Biochemist: A tryptophan on a strand, with glutamates and a stretch of hydrophobic residues nearby, marks this site on RsfS, the ribosomal silencing factor from Gammaproteobacteria.

The target sequence is: MQGTQLVEFITEQLEDMKAKDIVVLDVAKLSPMADKIIVCTGTSSRHCRAVANSLLVEAKKAQMPPLGIEGLKEGGWVLLDMNEIIVHVMDQEHRDLFRLEQLWGGDSKHLNN

The 69-residue starting minibinder is: MKLSLLNFLKMSLEEIKEAIKSASPEEVKEFRGELRGARYLLELMKENGGVDPEQEKIEEIVEFVLSQQ

Here is the predicted structure of the unmutated complex.
């Protein structure tokens, strides 16, 4: 599963878990390490952990286990390395710190929940 | 106190050292994961438009903490 299918798979899982402010950023021209970044917001560290765990479980079921996961125990910012896509699940405080949408400009796709 | 970049932005390096020293190994391990994620994002921003002064301070904190063991 690659490209648009992978984006749809990931965003569906995030939506199912009620993650907020889901944004897909195209970074293929900006980073050699990934084609896209998906950022979303949880309402608490507990919610962020639940979102990230659900994505981890569903990705394993689809035979696409993440290459890596960071920050899962604390939960305020969880990173999942899904190869061509890096997923960031952040609480609102961490989301506001980077203001990623403001820095990248016009090629992002914003998914509201 | 919770180990986070938000908290450290308001602290001196001496206060940051003490917070790291006081934290459990598990808390430090999780915080280092946050710092690696932040470093990745900051590197992207620097290559593609630059960073503002607050994000520059974040970068300093990240490099300081990751250089400690």

Structural biologist: Every structure and effect on binding here is a computed best guess, with nothing measured. Each step makes replacements in the binder that is the current lead, and is compared with it.

Biochemist: Is binding better after Leu5→Val, in the binder's first helix?

Structural biologist: The starting design has no reliable placement, so Leu5 has no known partners. Predicted binding is about unchanged. The valine version cannot be placed either, and leucine stays.

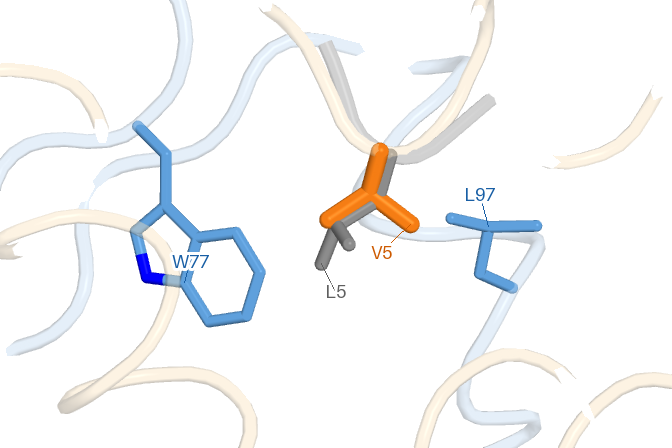
Leu5→Val near target Trp77 and Leu97, with the old side chain gray, the new one orange and target residues blue. Each close-up shows one of several predicted models, with close polar atoms joined by dashes; a bond that most other predictions lack is treated as absent in the text.

Biochemist: Does Glu34→Arg, in helix 3, undermine whatever the current lead has going for it?

Structural biologist: Glu34 has no assignable contacts either. No, predicted binding improves greatly, and this becomes the current lead. The binder now settles into place. Arg34 forms a salt bridge with target Glu74, lies against Glu70, Gly71 and Trp77, and makes hydrogen bonds involving the backbone at Glu70 and Trp77. A positive side chain probably suits an acidic patch that would repel glutamate.

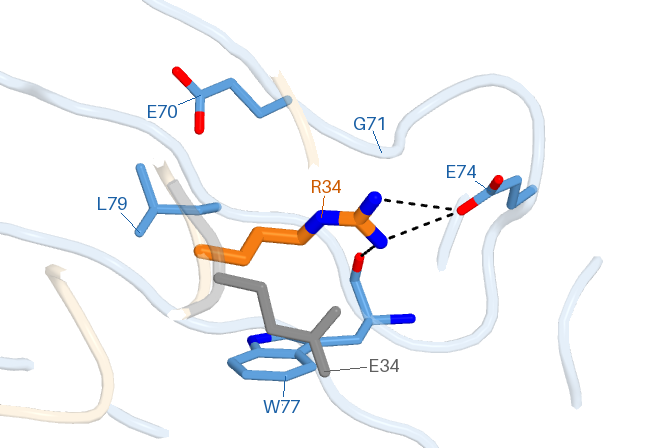
Glu34→Arg, with the designs superimposed, beside target Glu70, Glu74 and Trp77.

Biochemist: Say what Leu35→Phe, next door, does to the interaction.

Structural biologist: Leu35 rests on target Trp77. The replacement loosens the modelled interaction, so leucine stays. Phenylalanine still meets Trp77, but binder Arg34 loses its backbone hydrogen bond with Glu70. The bulkier ring may nudge its neighbor out of position.

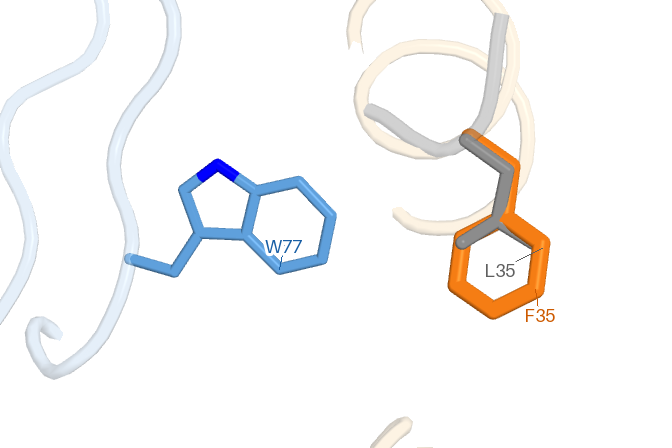
Leu35→Phe beside target Trp77.

Biochemist: How does binding shift, if at all, with Arg34→Lys?

Structural biologist: Arg34 engages target Glu70, Gly71, Glu74 and Trp77. Predicted binding shifts downward, and arginine is kept. Lysine holds on to Trp77 and touches Glu70, but loses the salt bridge, the Gly71 contact and the Glu70 hydrogen bond. Charge alone seems insufficient, since arginine's longer reach and broad guanidinium group can serve several partners at once.

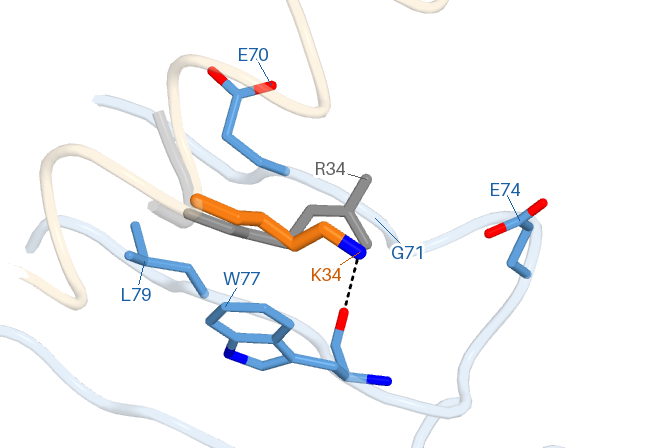
Arg34→Lys beside target Glu70, Glu74 and Trp77.

Biochemist: Would Leu41→Ile, further along helix 3, count as affinity-maturing?

Structural biologist: Leu41 sits against target Ile37 and Phe98. No, computed affinity stays flat. Isoleucine reaches the same partners, so this hydrophobic spot appears to accept either shape. Leucine remains.

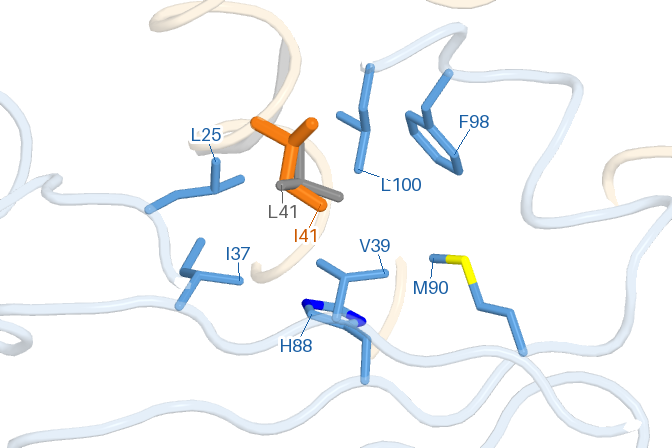
Leu41→Ile near target Ile37 and Phe98.

Biochemist: What's Leu44→Ile likely to do, one turn on?

Structural biologist: Leu44 touches target Leu25, Leu30 and Leu103. Likely nothing, going by the prediction. Isoleucine trades Leu30 for Val27, and binder Leu41 picks up target His88. That looks like an even exchange, and the current lead stands.

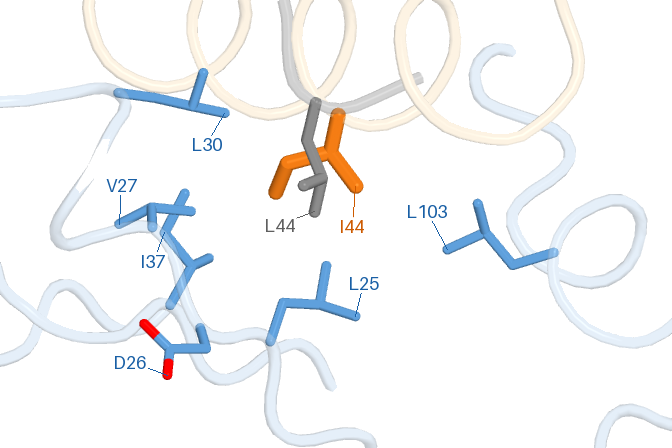
Leu44→Ile among target Leu25, Val27, Leu30 and Leu103.

Biochemist: Is binding better after Lys29→Arg, early in helix 3?

Structural biologist: Lys29 has no lasting contact with the target. Not better; predicted binding is much the same. Arginine finds no partner either, and isn't adopted.

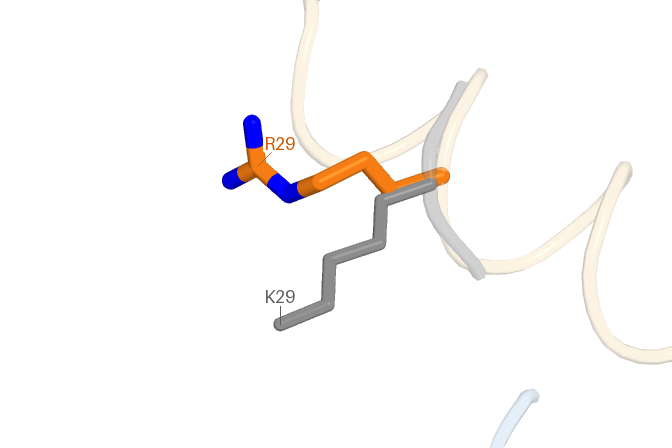
Lys29→Arg, with no target residue close enough to show.

Biochemist: Do Leu5→Pro, Ala38→Thr and Leu44→Phe together undermine what the current lead does well?

Structural biologist: Leu5 touches target Trp77 and Leu97, Ala38 touches Trp77 and Phe98, and Leu44 sits among the three leucines. Yes, predicted binding suffers badly, and all are dropped. The binder no longer docks convincingly. Proline could disturb helix 1, or threonine could crowd the aromatic rings, but no single replacement can be blamed.

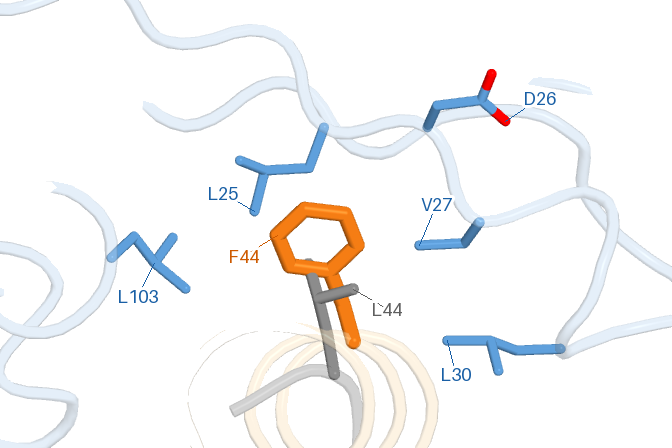
Leu44→Phe among target Leu25, Val27, Leu30 and Leu103.

Biochemist: Say what Ile58→Tyr, in helix 4, does to the interaction.

Structural biologist: Ile58 leans on target Leu97. The modelled interaction loosens drastically, so isoleucine stays. No dependable placement survives. Perhaps the large ring fits neither against the target nor among the binder's own helices.

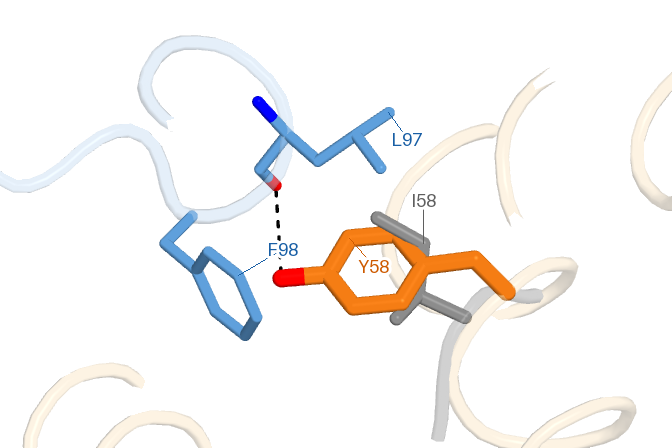
Ile58→Tyr near target Leu97 and Phe98.

Biochemist: How does binding shift with Leu44→Tyr?

Structural biologist: Leu44 still contacts target Leu25, Leu30 and Leu103. Predicted binding shifts upward, giving a new current lead. Tyrosine keeps all three and adds Asp26 and Val27, probably covering more of the patch than leucine or isoleucine can. The gain comes even though binder Arg34 loses its Glu70 hydrogen bond and Leu41 leaves target Ile37. It also cautions against blaming phenylalanine's size for the earlier triple's result.

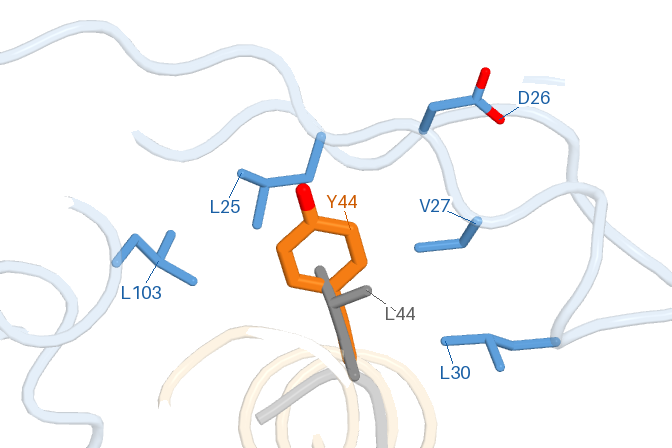
Leu44→Tyr among target Leu25, Asp26, Val27, Leu30 and Leu103.

Biochemist: Would Arg34→Tyr be considered affinity-maturing?

Structural biologist: Arg34 lies on target Glu70, Gly71 and Trp77 and pairs with Glu74. No, it severely erodes computed affinity, and is discarded. Tyrosine covers the same three residues and hydrogen-bonds to the Gly71 and Trp77 backbone, but cannot form the salt bridge. Binder Leu35 also leaves Trp77, and Glu43 leaves target Leu30. Packing and hydrogen bonds apparently cannot stand in for the charge.

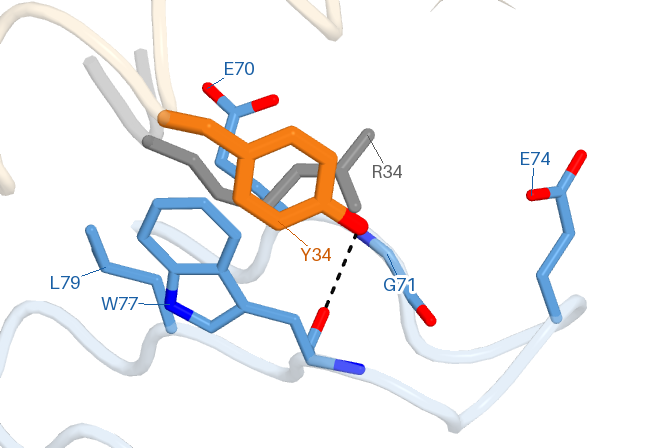
Arg34→Tyr beside target Glu70, Gly71, Glu74 and Trp77.

Biochemist: What's Met45→Ala, late in helix 3, likely to do?

Structural biologist: Met45 spans target Leu100 and Leu103. The prediction is diminished binding, so methionine stays. Alanine reaches only Leu103, and binder Leu9 loses target Leu97. Arg34 and Leu41 recover the contacts they lost when Tyr44 arrived, but that presumably doesn't repay the missing hydrophobic bulk.

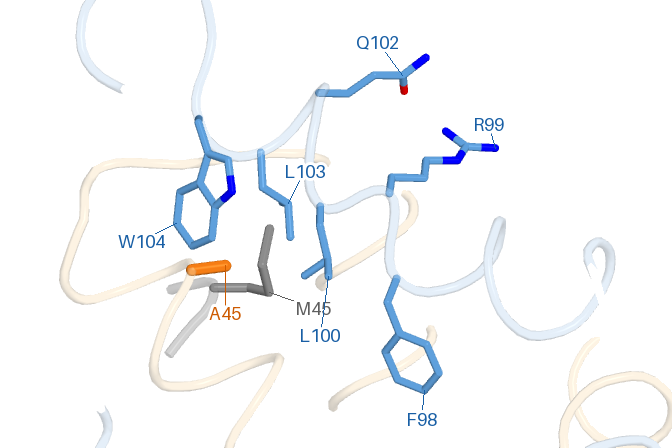
Met45→Ala near target Leu100 and Leu103.

Biochemist: Is binding better after Tyr40→Ile, in the middle of that helix?

Structural biologist: Tyr40 rests only on target Ser31. Better, yes, by prediction, and this is now the current lead. Isoleucine keeps Ser31 and adds target Val27 and Ile37, although binder Glu47 eases away from Leu30. The compact, branched side chain probably nestles into hydrophobic surface that the ring missed.

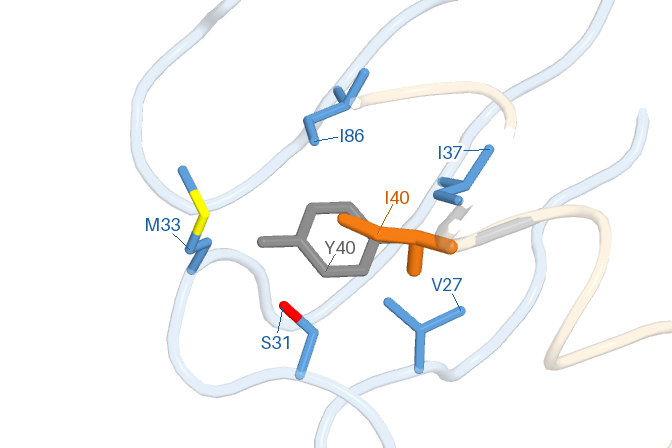
Tyr40→Ile among target Val27, Ser31 and Ile37.

Biochemist: Do Gly33→Phe, Arg34→Trp and Tyr44→Leu undermine the current lead?

Structural biologist: Gly33 grazes target Glu70 and Leu79, Arg34 holds the acidic patch and Trp77, and Tyr44 covers the patch around Leu25. Yes, predicted binding falls steeply, and none is kept. The binder loses any clear placement. Removing Arg34 and Tyr44 plausibly costs both grips, and phenylalanine may add crowding, but their shares can't be separated.

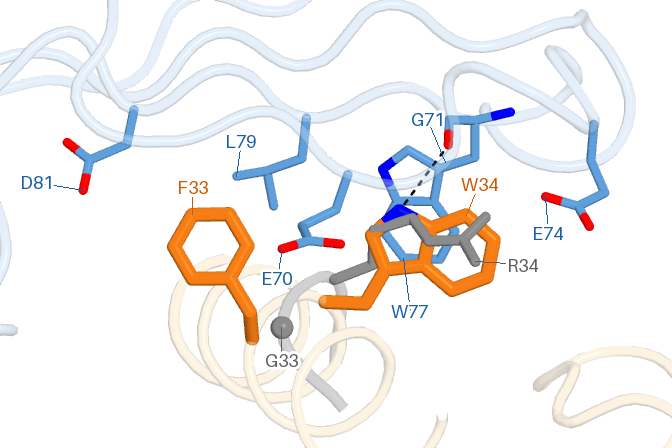
Arg34→Trp and Gly33→Phe near target Glu70, Glu74, Trp77 and Leu79.

Biochemist: Say what Asn48→His, toward the end of helix 3, does to the interaction.

Structural biologist: Asn48 just brushes target Leu103. Nothing notable; the modelled interaction holds. Histidine is equally peripheral. Binder Glu27 moves away from the like-charged target Glu74, to no evident benefit, and asparagine stays.

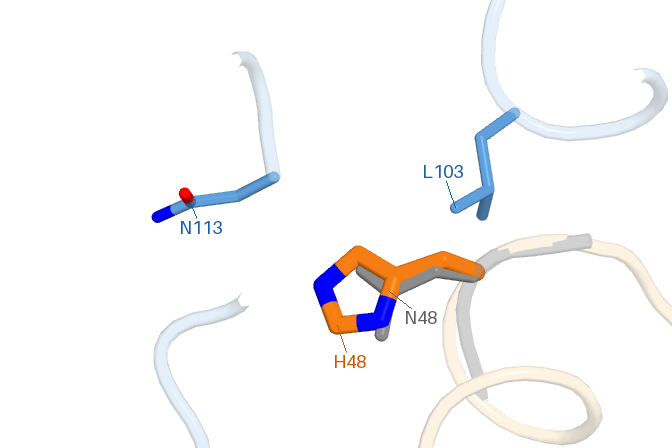
Asn48→His near target Leu103 and Asn113.

Biochemist: How does binding shift with Arg34→Met, Glu47→Leu and Gly49→Tyr?

Structural biologist: Arg34 has its usual partners, Glu47 skims target Leu30, and Gly49 skims Gln102 and Leu103. Predicted binding shifts sharply downward, so the set is rejected. Leu47 and Tyr49 press more closely on those residues, but Met34 touches Glu70 and Trp77 with no salt bridge or hydrogen bond. Binder Tyr44 also loses Leu103, and Gln55 loses its hydrogen bond to the target's Phe98 backbone. Losing arginine is a likely contributor, though it isn't isolated here.

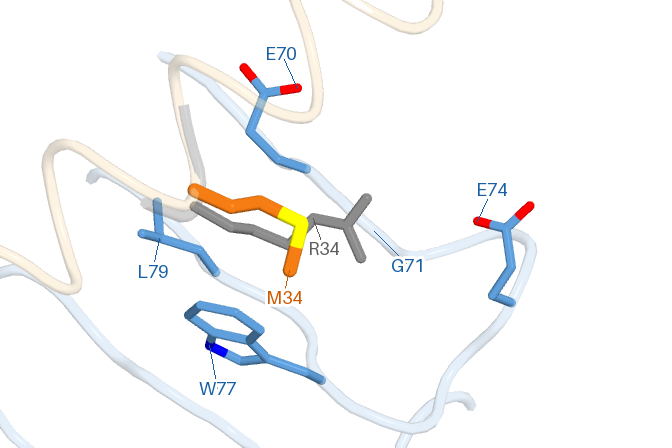
Arg34→Met beside target Glu70, Glu74 and Trp77.

Biochemist: Would Met1→Pro, Leu6→Pro and Gly37→Ser together count as affinity-maturing?

Structural biologist: Met1 has no regular partner, and Leu6, in helix 1, touches target Glu93, His94 and Leu97. Gly37, in helix 3, lightly meets target Ile37, Leu79 and His88. Yes, computed affinity rises, and the trio becomes the current lead. Pro1 stays clear of the target, Pro6 keeps leucine's partners, and Ser37 hydrogen-bonds to His88. Binder Ile40 gains target Met33, while Arg34 trades Gly71 for Leu79. The new hydrogen bond is an appealing explanation, but the credit belongs to the set.

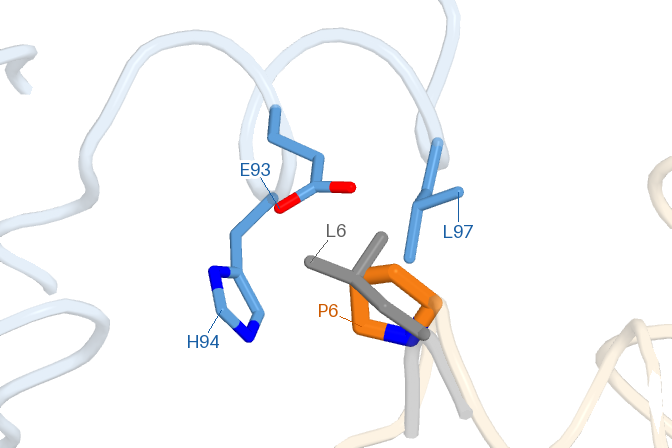
Leu6→Pro beside target Glu93, His94 and Leu97.

Biochemist: What are Glu27→Pro, Leu35→Pro and Glu54→Asp likely to do?

Structural biologist: Glu27 sits near the like-charged target Glu74, Leu35 rests on Trp77, and Glu54, in helix 4, forms a salt bridge with Arg99. They are predicted to diminish binding greatly, and are dropped. No credible docking remains. Proline, lacking a backbone NH, may break helix 3, especially beside Arg34, and the shorter aspartate may miss Arg99. The individual effects are unknown.

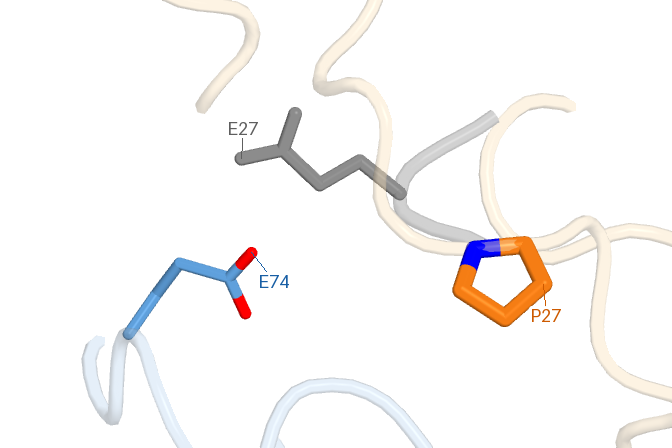
Glu27→Pro, with the designs superimposed, near target Glu74.

Biochemist: Is binding better after Glu59→Lys, also in helix 4?

Structural biologist: Glu59 makes no persistent contact with the target. Not better; predicted binding is essentially unchanged. Lysine makes none either, which probably explains why reversing the charge matters so little. Glutamate stays.

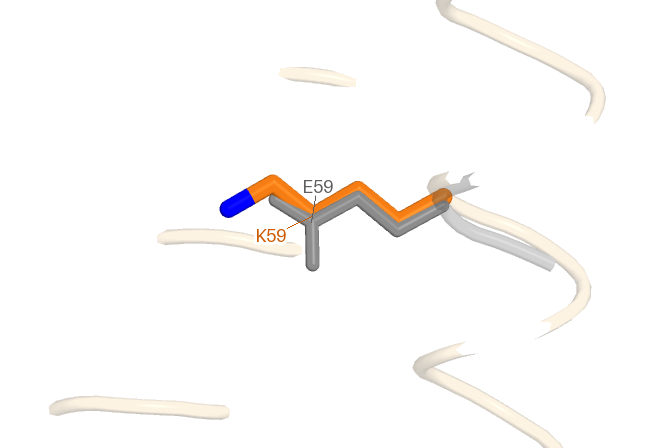
Glu59→Lys, with no target residue close enough to show.

Biochemist: Which design comes out best overall?

Structural biologist: The one carrying Met1→Pro, Leu6→Pro, Glu34→Arg, Gly37→Ser, Tyr40→Ile and Leu44→Tyr. It has a confidently modelled interface and is predicted to bind far better than the start.

Its sequence is: PKLSLPNFLKMSLEEIKEAIKSASPEEVKEFRGRLRSARILLEYMKENGGVDPEQEKIEEIVEFVLSQQ

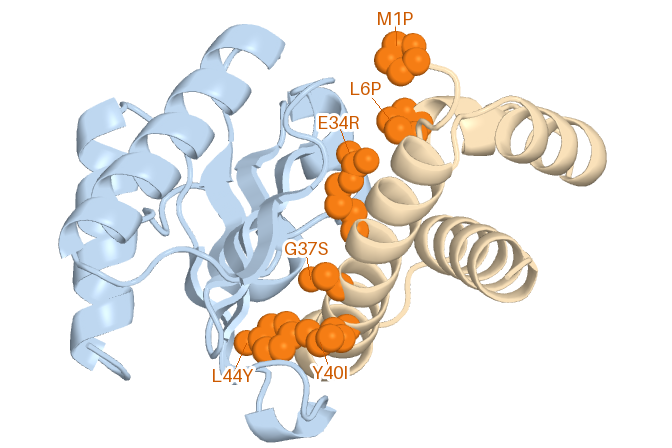
The final complex, with the target pale blue, the binder pale orange and side chains that differ from the start as orange spheres.

Biochemist: So what does this target want from a binder?

Structural biologist: The predictions favor a helix, here helix 3, running from the acidic patch by Trp77 to the hydrophobic one around Leu25. Above all, they favor arginine at binder position 34, against target Glu70 and Trp77. Its Glu74 salt bridge is absent from the final model, so its packing and hydrogen bonds probably matter alongside its charge.

Along that helix, they favor leucine at 35 against Trp77, leucine or isoleucine at 41 against Phe98, isoleucine at 40 against Val27 and Ile37, a broad tyrosine ring at 44, and methionine's length at 45 to reach Leu100. Serine at 37 offers His88 a hydrogen bond, though it is never tried alone. On the flanks, binder Leu5, Pro6, Leu9 and Ile58 gather around target Leu97, while Asp52 and Glu54 pair with Arg99.

The predictions disfavor giving up Arg34, even for lysine, putting large rings at 35 or 58, trimming 45 to alanine and, less certainly, placing proline within helix 3. The replacements at 29, 48 and 59, which touch the target little or not at all, bring no expected gain.